Interviewer: The target is a SpoIIAA-like protein from Hymenobacter, with this sequence: MIQPSTDLISTPHIVRDRENEWIYAQWSGIQTLDIVQTAGLHYLEMMREEPCPRLLNDHHDVIGRFLDVNEWIVNYWAPQAVQAGLRTVAQVLAPGVETSPAVRDLIQRLAPRFTTAFFTTLPEAQAWLRAQP

The starting design is a 64-residue minibinder: MHYKQFGGIPYKDLSPEEKEKNKRLFEISEQMDEVLRKVKTGEISDKAEGRRQLRALSDENYKI

The predicted pose of the binder on its target:
Amino acid sequence: MIQPSTDLISTPHIVRDRENEWIYAQWSGIQTLDIVQTAGLHYLEMMREEPCPRLLNDHHDVIGRFLDVNEWIVNYWAPQAVQAGLRTVAQVLAPGVETSPAVRDLIQRLAPRFTTAFFTTLPEAQAWLRAQP
Amino acid sequence: MHYKQFGGIPYKDLSPEEKEKNKRLFEISEQMDEVLRKVKTGEISDKAEGRRQLRALSDENYKI
Repeated sequence: MIQPSTDLISTPHIVRDRENEWIYAQWSGIQTLDIVQTAGLHYLEMMREEPCPRLLNDHHDVIGRFLDVNEWIVNYWAPQAVQAGLRTVAQVLAPGVETSPAVRDLIQRLAPRFTTAFFTTLPEAQAWLRAQP
Repeated sequence: MHYKQFGGIPYKDLSPEEKEKNKRLFEISEQMDEVLRKVKTGEISDKAEGRRQLRALSDENYKI
């Protein structure tokens, strides 16, 4: 049984959804630099084993914080993800994050690399991602 | 300090307002690390209290 909201630090759950042809990354709690980088590398390994063009990146249950990881994401992770086949990302935001200029600025820096859309609910993100090519 | 709220802009090129926001973001993040440390060492023995403190800091972070 999963006890929501009681784990302060947890490794994201990253799984392949073969029916919908996307990878689902479910984050929760507080993130650290190590957790983000390790999960990003795990995703890249999954992509190298079997490419998948769609990522459903779910931060709904994240306790958000400032992490000095954006350069790694933009300059190291994203180019490799695109090279491995990533084309489209649906981002489910943590509550309140949708108004953050810093979050929107990061996404703007990623926009040339892949198609991204933002949602406050998982069902909306799933519907949108299912409709993408 | 490498992260800038506005996409990697060097610290010297930030406006005074952006510098203040960057400082507050770092301060909040340090406070969150301290709460995590206290939970890990048992100084905060109630994980629910730790989570409440972290959530409050996170809410403050998103207002910046």

Where do they meet?

Designer: Mostly along the target's loops, around L8, I30 and I63 to D68, with helical residues such as V97 and D105 alongside. The binder covers this site with an N-terminal loop and two helices. Every structure and binding change here is a computational prediction, not an experimental observation.

Interviewer: Each step builds on the running best, initially the starting design. What does Y3F+S58T do?

Designer: Predicted affinity decreases. Originally, the binder's loop residue Y3 rests against target F66 and D68, while S58 in helix 2 touches target I63 and hydrogen-bonds to the G64 backbone. The variant cannot be placed reliably, so its contacts offer no explanation.

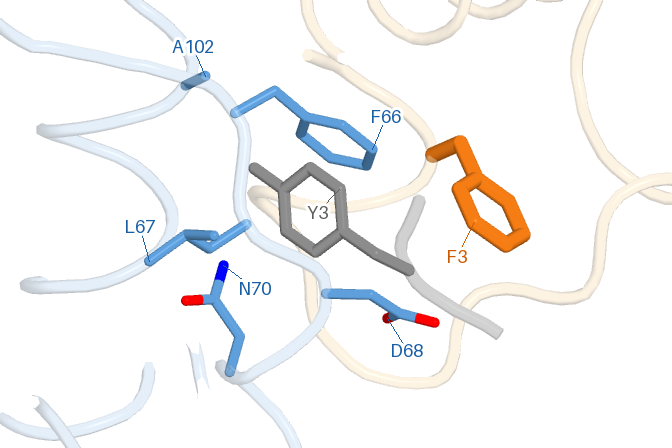
Y3F overlaid on the earlier pose near target F66 and D68, with the old side chain gray, the new one orange and target residues blue. Dashes in these pictures mark polar contacts in a single prediction; the text follows the consensus of the predictions, so the two can differ.

Interviewer: What about D33E+L54M, one in each helix?

Designer: The modelled interaction gets weaker. Binder D33 forms a salt bridge with target R65, and binder L54 sits against target L8 and I30. Both substitutions keep the general chemistry while lengthening the side chain, but without a dependable structure I cannot say which is responsible.

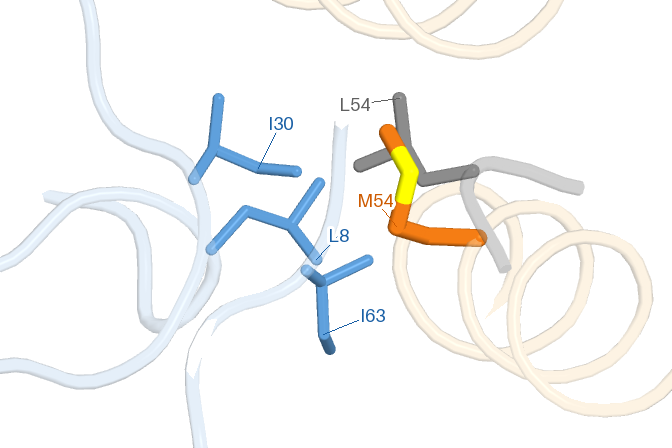
L54M beside target L8, I30 and I63.

Interviewer: And G7R+N61F?

Designer: Predicted affinity increases, making this the running best. In the loop, G7's backbone hydrogen bond to target D105 gives way to an arginine lying against P101. In helix 2, N61 only grazes the target, whereas phenylalanine settles against its R65 and F66. Binder Y62 also reaches target V103. Burying more surface plausibly helps, though the credit belongs to the pair.

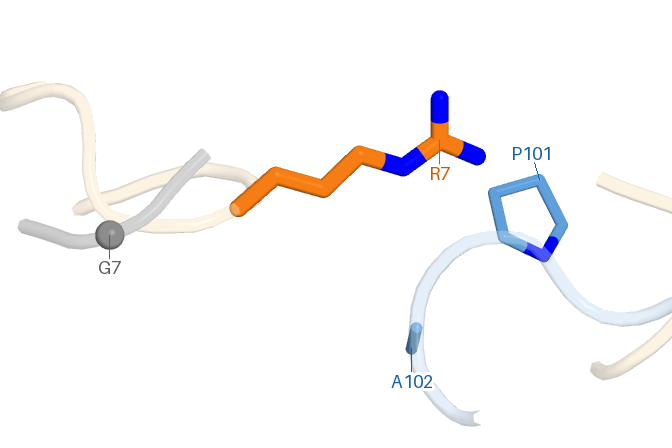
G7R near target P101 and A102, with the old binder overlaid on the new pose.

Interviewer: With those carried forward, how does M32Y fare?

Designer: It is predicted to destabilize the complex severely. The methionine in helix 1 lies along target R65, and the tyrosine variant has no trustworthy placement. A rigid ring may not fit where a flexible chain does.

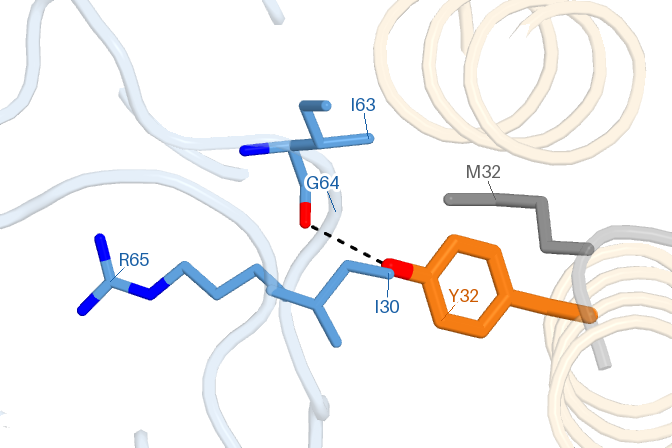
M32Y among target I30, I63, G64 and R65.

Interviewer: What happens with Y3W in the loop?

Designer: That is predicted to diminish binding. Tyrosine leans on target F66, but tryptophan merely brushes D68, suggesting that the larger ring cannot occupy the same spot. Binder Y62 also trades its contact with target V103 for one with R65.

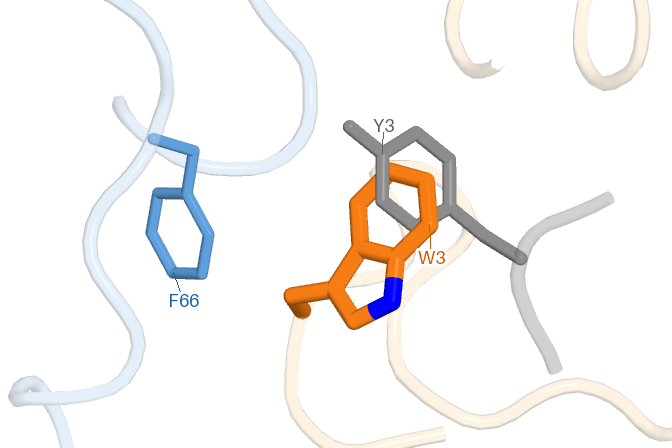
Y3W beside target F66, with the old binder overlaid on the new pose.

Interviewer: And L54M by itself?

Designer: Predicted affinity decreases sharply. In the running best, this leucine nestles among target L8, I30 and I63. The methionine variant yields no reliable arrangement, so I can only infer that this hydrophobic patch prefers leucine's compact, branched shape.

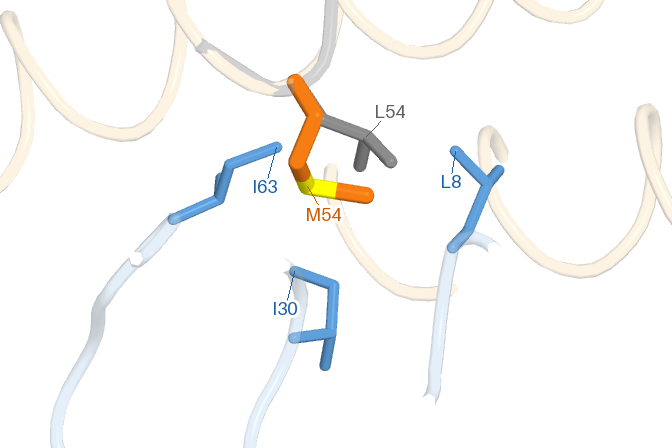
L54M overlaid on the earlier pose, with target L8, I30 and I63.

Interviewer: What does R7M do?

Designer: Predicted affinity is essentially unchanged, and R7 stays. Methionine keeps the loop's contact with target P101 and adds D105, while binder Y62 loses target V103. A long, flexible chain seems to serve here with or without a positive charge.

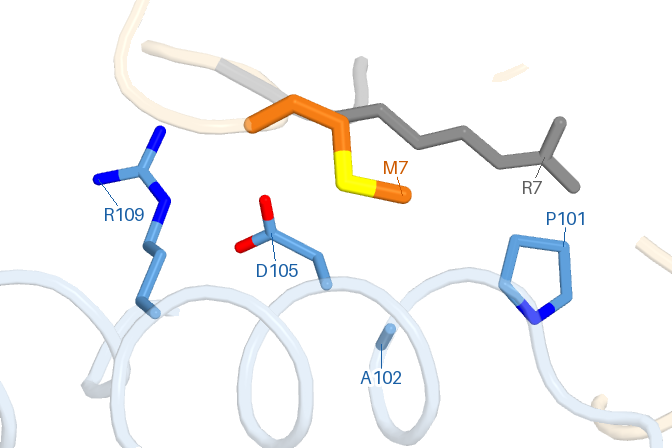
R7M near target P101, A102, D105 and R109.

Interviewer: How about Y3F+V39A?

Designer: The modelled interaction gets stronger, and both join the running best. F3 still meets target F66, without the hydroxyl, while alanine in helix 1 largely gives up valine's contact with target L8. Elsewhere, binder M32 reaches target I30, binder F61 reaches target G64, and binder R51 hydrogen-bonds to the target's D7 backbone. The binder may be settling differently, but neither substitution is isolated.

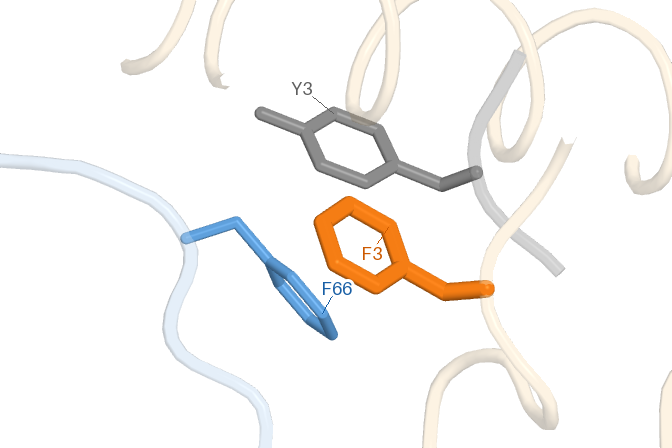
Y3F beside target F66.

Interviewer: From there, what about R7F?

Designer: This step is predicted to destabilize the complex. Arginine now lies against target P101 and D105; phenylalanine keeps D105 but leaves P101 for F66 and N70. Binder F6 gains target F66, and binder L36 loses target I30. Since methionine is tolerated, the ring's shape seems a likelier cause than the missing charge.

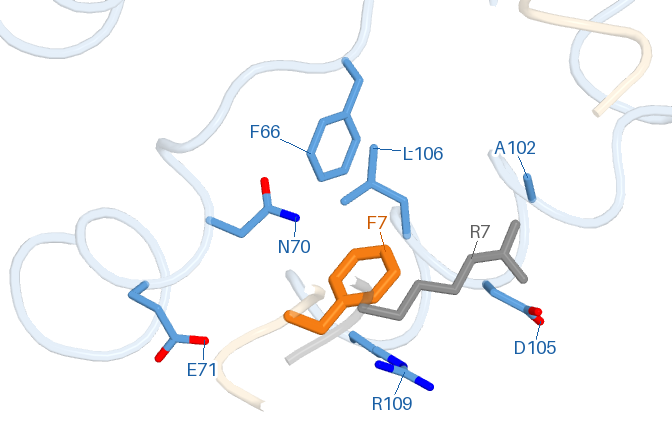
R7F with target F66, N70 and D105.

Interviewer: And R7Y+D33S?

Designer: The modelled interaction gets much weaker. Tyrosine touches target L67, P101, A102 and D105, but serine gives up the salt bridge to target R65. Despite some new contacts elsewhere, binder F3 and L25 come off target F66, and binder S29 loses its backbone hydrogen bond to target R65. I suspect the lost bridge, although tyrosine may contribute.

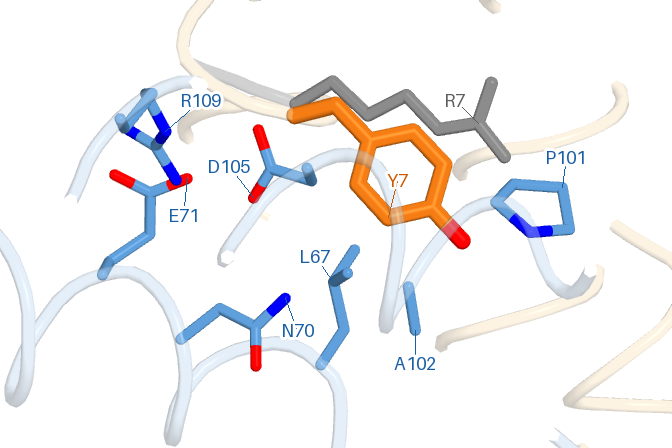
R7Y with target L67, P101, A102 and D105.

Interviewer: What comes of F3Y+D33G?

Designer: A large decrease in predicted affinity. The restored tyrosine shifts from target F66 to L67 and D68, and glycine cannot pair with target R65. Binder S29 also loses its hydrogen bonds to that arginine, moving against target F66. Glycine may additionally loosen helix 1.

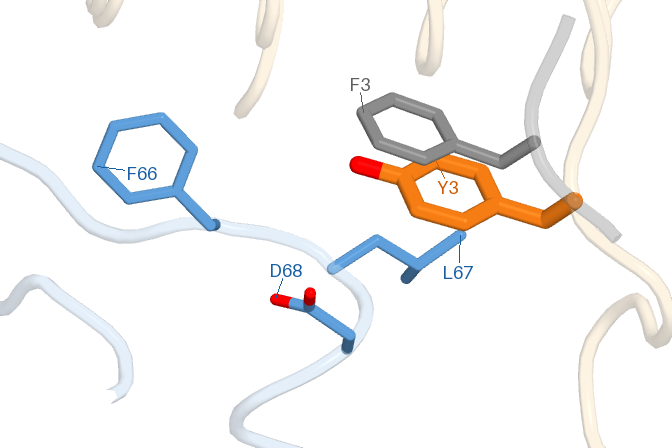
F3Y near target F66, L67 and D68.

Interviewer: What about Y62W+I64K, at the binder's C-terminal end?

Designer: Together they are predicted to diminish binding greatly. Y62 in helix 2 fits among target G64, V97, S100 and V103, hydrogen-bonding to the G64 backbone, while binder I64 only skims target P101 and A102. The variant has no credible placement. Tryptophan could overcrowd that niche, but the lysine's effect cannot be separated.

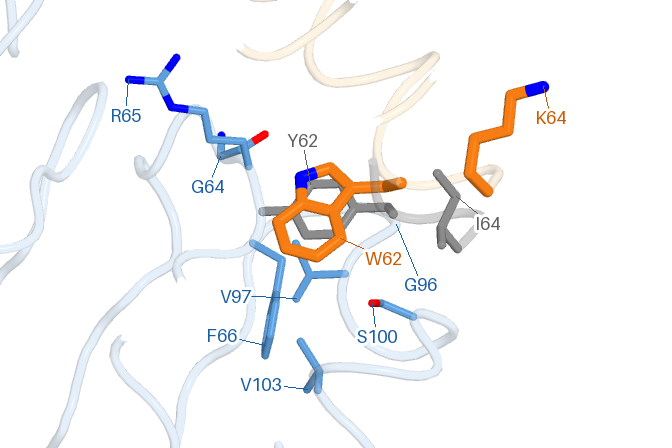
Y62W+I64K with target G64, V97, S100 and V103.

Interviewer: How does Q5Y fare?

Designer: It is predicted to boost binding and enters the running best. Both side chains lie against target E71, but the ring offers a broader surface and may reposition the binder's loop. Target D68 gains a contact with binder F3 and a hydrogen bond with the backbone of binder K4, and binder R51 bonds to the target's T6 backbone. The binder gives up G8's backbone bond to target E71 and L36's contact with target I30.

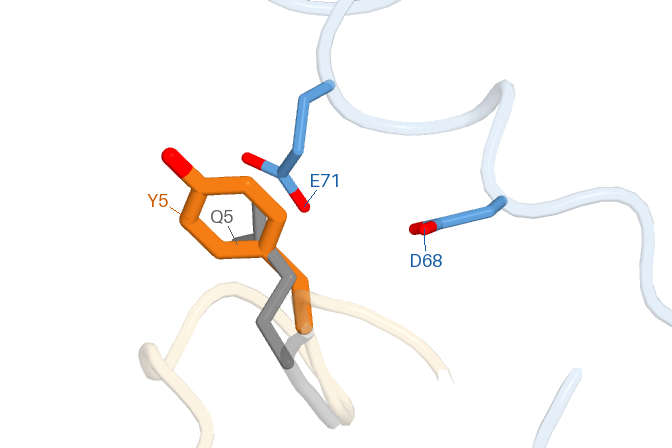
Q5Y beside target D68 and E71.

Interviewer: And R7L+D33N on that design?

Designer: Predicted affinity decreases steeply. Leucine keeps target P101 but loses D105, and asparagine makes no lasting contact in place of the bridge to target R65. Binder F61 also loses target G64 and A102. Asparagine is close to aspartate in size, which points to the missing charge, though the leucine could matter too.

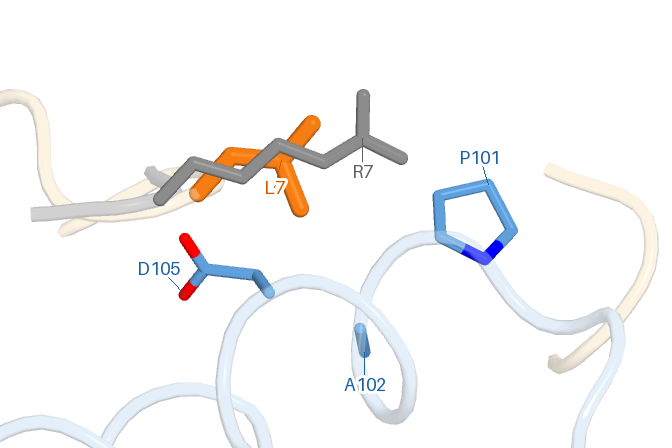
R7L near target P101, A102 and D105.

Interviewer: What does Y62F do?

Designer: The modelled interaction gets weaker. The ring keeps its neighbours, but without the hydroxyl it cannot hydrogen-bond to the target's G64 backbone. That bond probably helps seat helix 2, since binder S58 also loses target I63 and binder R51 loses target T6.

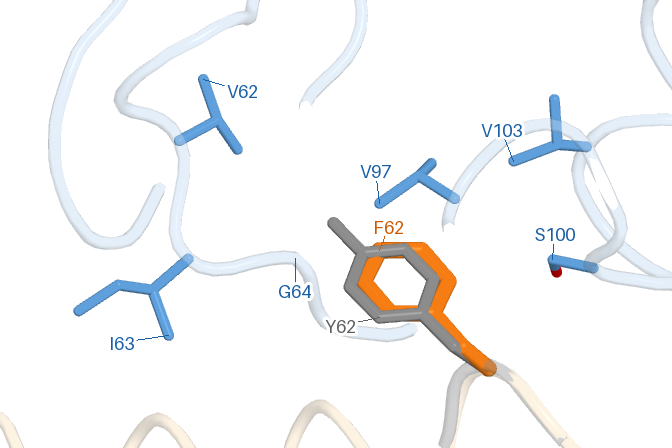
Y62F among target G64, V97, S100 and V103.

Interviewer: How about K47I+F61M, both in helix 2?

Designer: They are predicted to destabilize the complex substantially. K47's salt bridge with target D7 disappears, and isoleucine hardly reaches target L8. Methionine keeps target G64, R65 and F66 but loses A102, and binder Y62 loses its backbone bond to target S100 and its contact with V103. A new salt bridge from binder R51 to target D61 apparently cannot compensate.

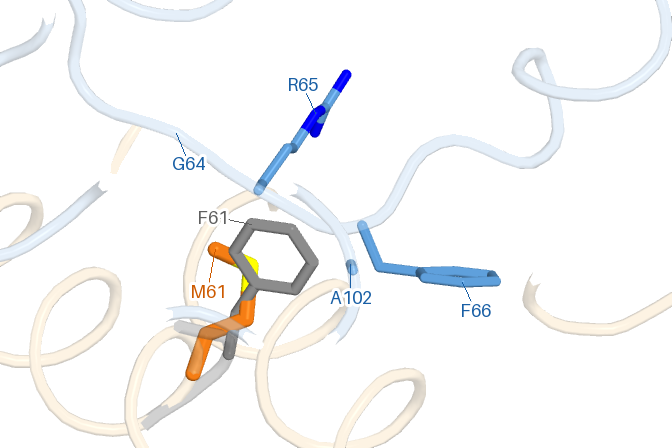
F61M with target G64, R65, F66 and A102.

Interviewer: And F3L+S29N?

Designer: Predicted affinity decreases. Leucine retains target F66 but not D68, which also loses its bond to binder K4. In helix 1, asparagine keeps the backbone bond to target R65 but exchanges serine's side-chain bond to it for one to the F66 backbone. Binder L25 loses target F66 as well. Either substitution could account for the decline.

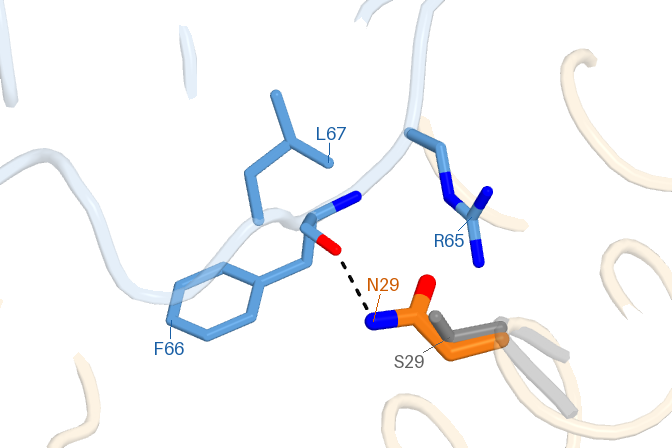
S29N beside target R65, F66 and L67.

Interviewer: What happens with S29V+K47L?

Designer: The modelled interaction gets far weaker. Valine touches target R65 without serine's hydrogen bonds, and leucine rests on target L8 instead of pairing with D7. Binder F3 and L25 also lose target F66. Nonpolar contact seems a poor replacement for these polar pairings, though their separate costs are unknown.

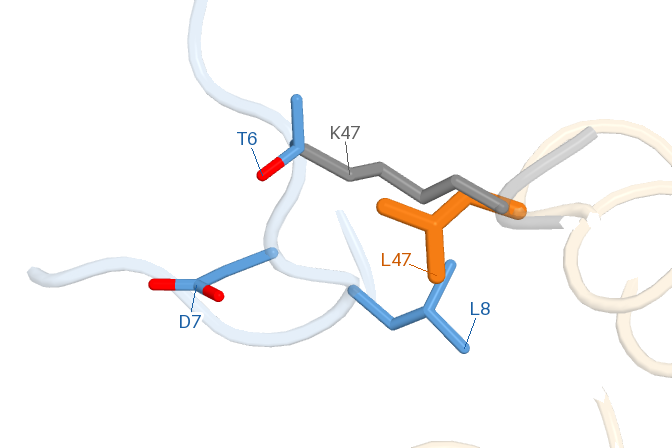
K47L near target T6, D7 and L8.

Interviewer: What about R51E in helix 2?

Designer: Predicted affinity stays about level, so R51 is retained. Glutamate loses the hydrogen bonds to the target's T6 and D7 backbone but still touches I63, and binder L36 regains target I30. Those bonds may add little, or the regained contact may offset them.

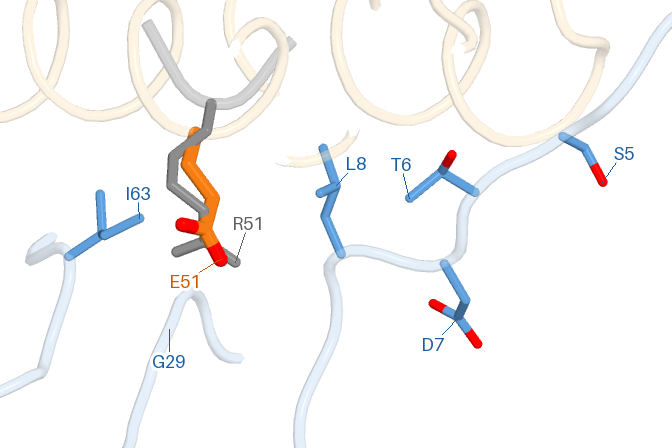
R51E with target T6, D7 and I63.

Interviewer: Which design comes out best overall?

Designer: The one carrying Y3F+Q5Y+G7R+V39A+N61F, with a confidently modelled interface and far higher predicted affinity than the start: MHFKYFRGIPYKDLSPEEKEKNKRLFEISEQMDEVLRKAKTGEISDKAEGRRQLRALSDEFYKI

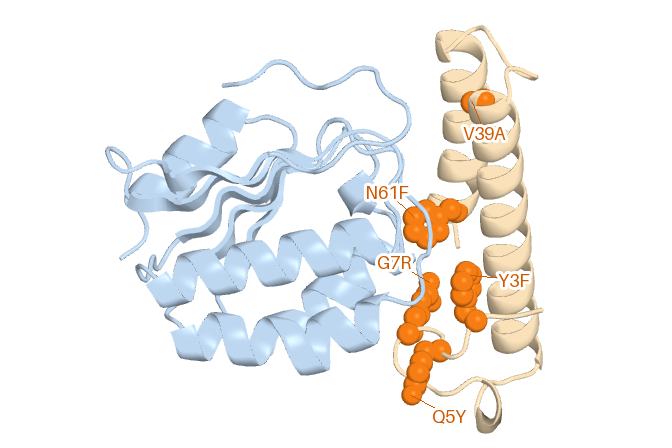
The final complex, with the target pale blue, the binder pale orange and side chains that differ from the start as orange spheres.

Interviewer: So what does this target want from a binder?

Designer: The predictions favor surrounding the target's I63 to F66 loop with closely fitted side chains. For target R65, that means an aspartate at binder position 33, a small hydrogen-bonding serine at 29 and a flexible methionine at 32. In helix 2, they favor leucine at 54 for the hydrophobic patch, phenylalanine at 61, tyrosine with its hydroxyl at 62, and lysine at 47 opposite target D7. The evidence for 29, 33, 47 and 61 comes only from paired substitutions.

In the binder's loop, they favor phenylalanine at 3, tyrosine at 5 and a long, flexible chain at 7. Position 51 tolerates charge reversal, and 39 can be small. They argue against replacing the salt bridges with neutral residues, putting rings at 7 or 32, using tryptophan at 3 or probably 62, and treating methionine as interchangeable with leucine at 54.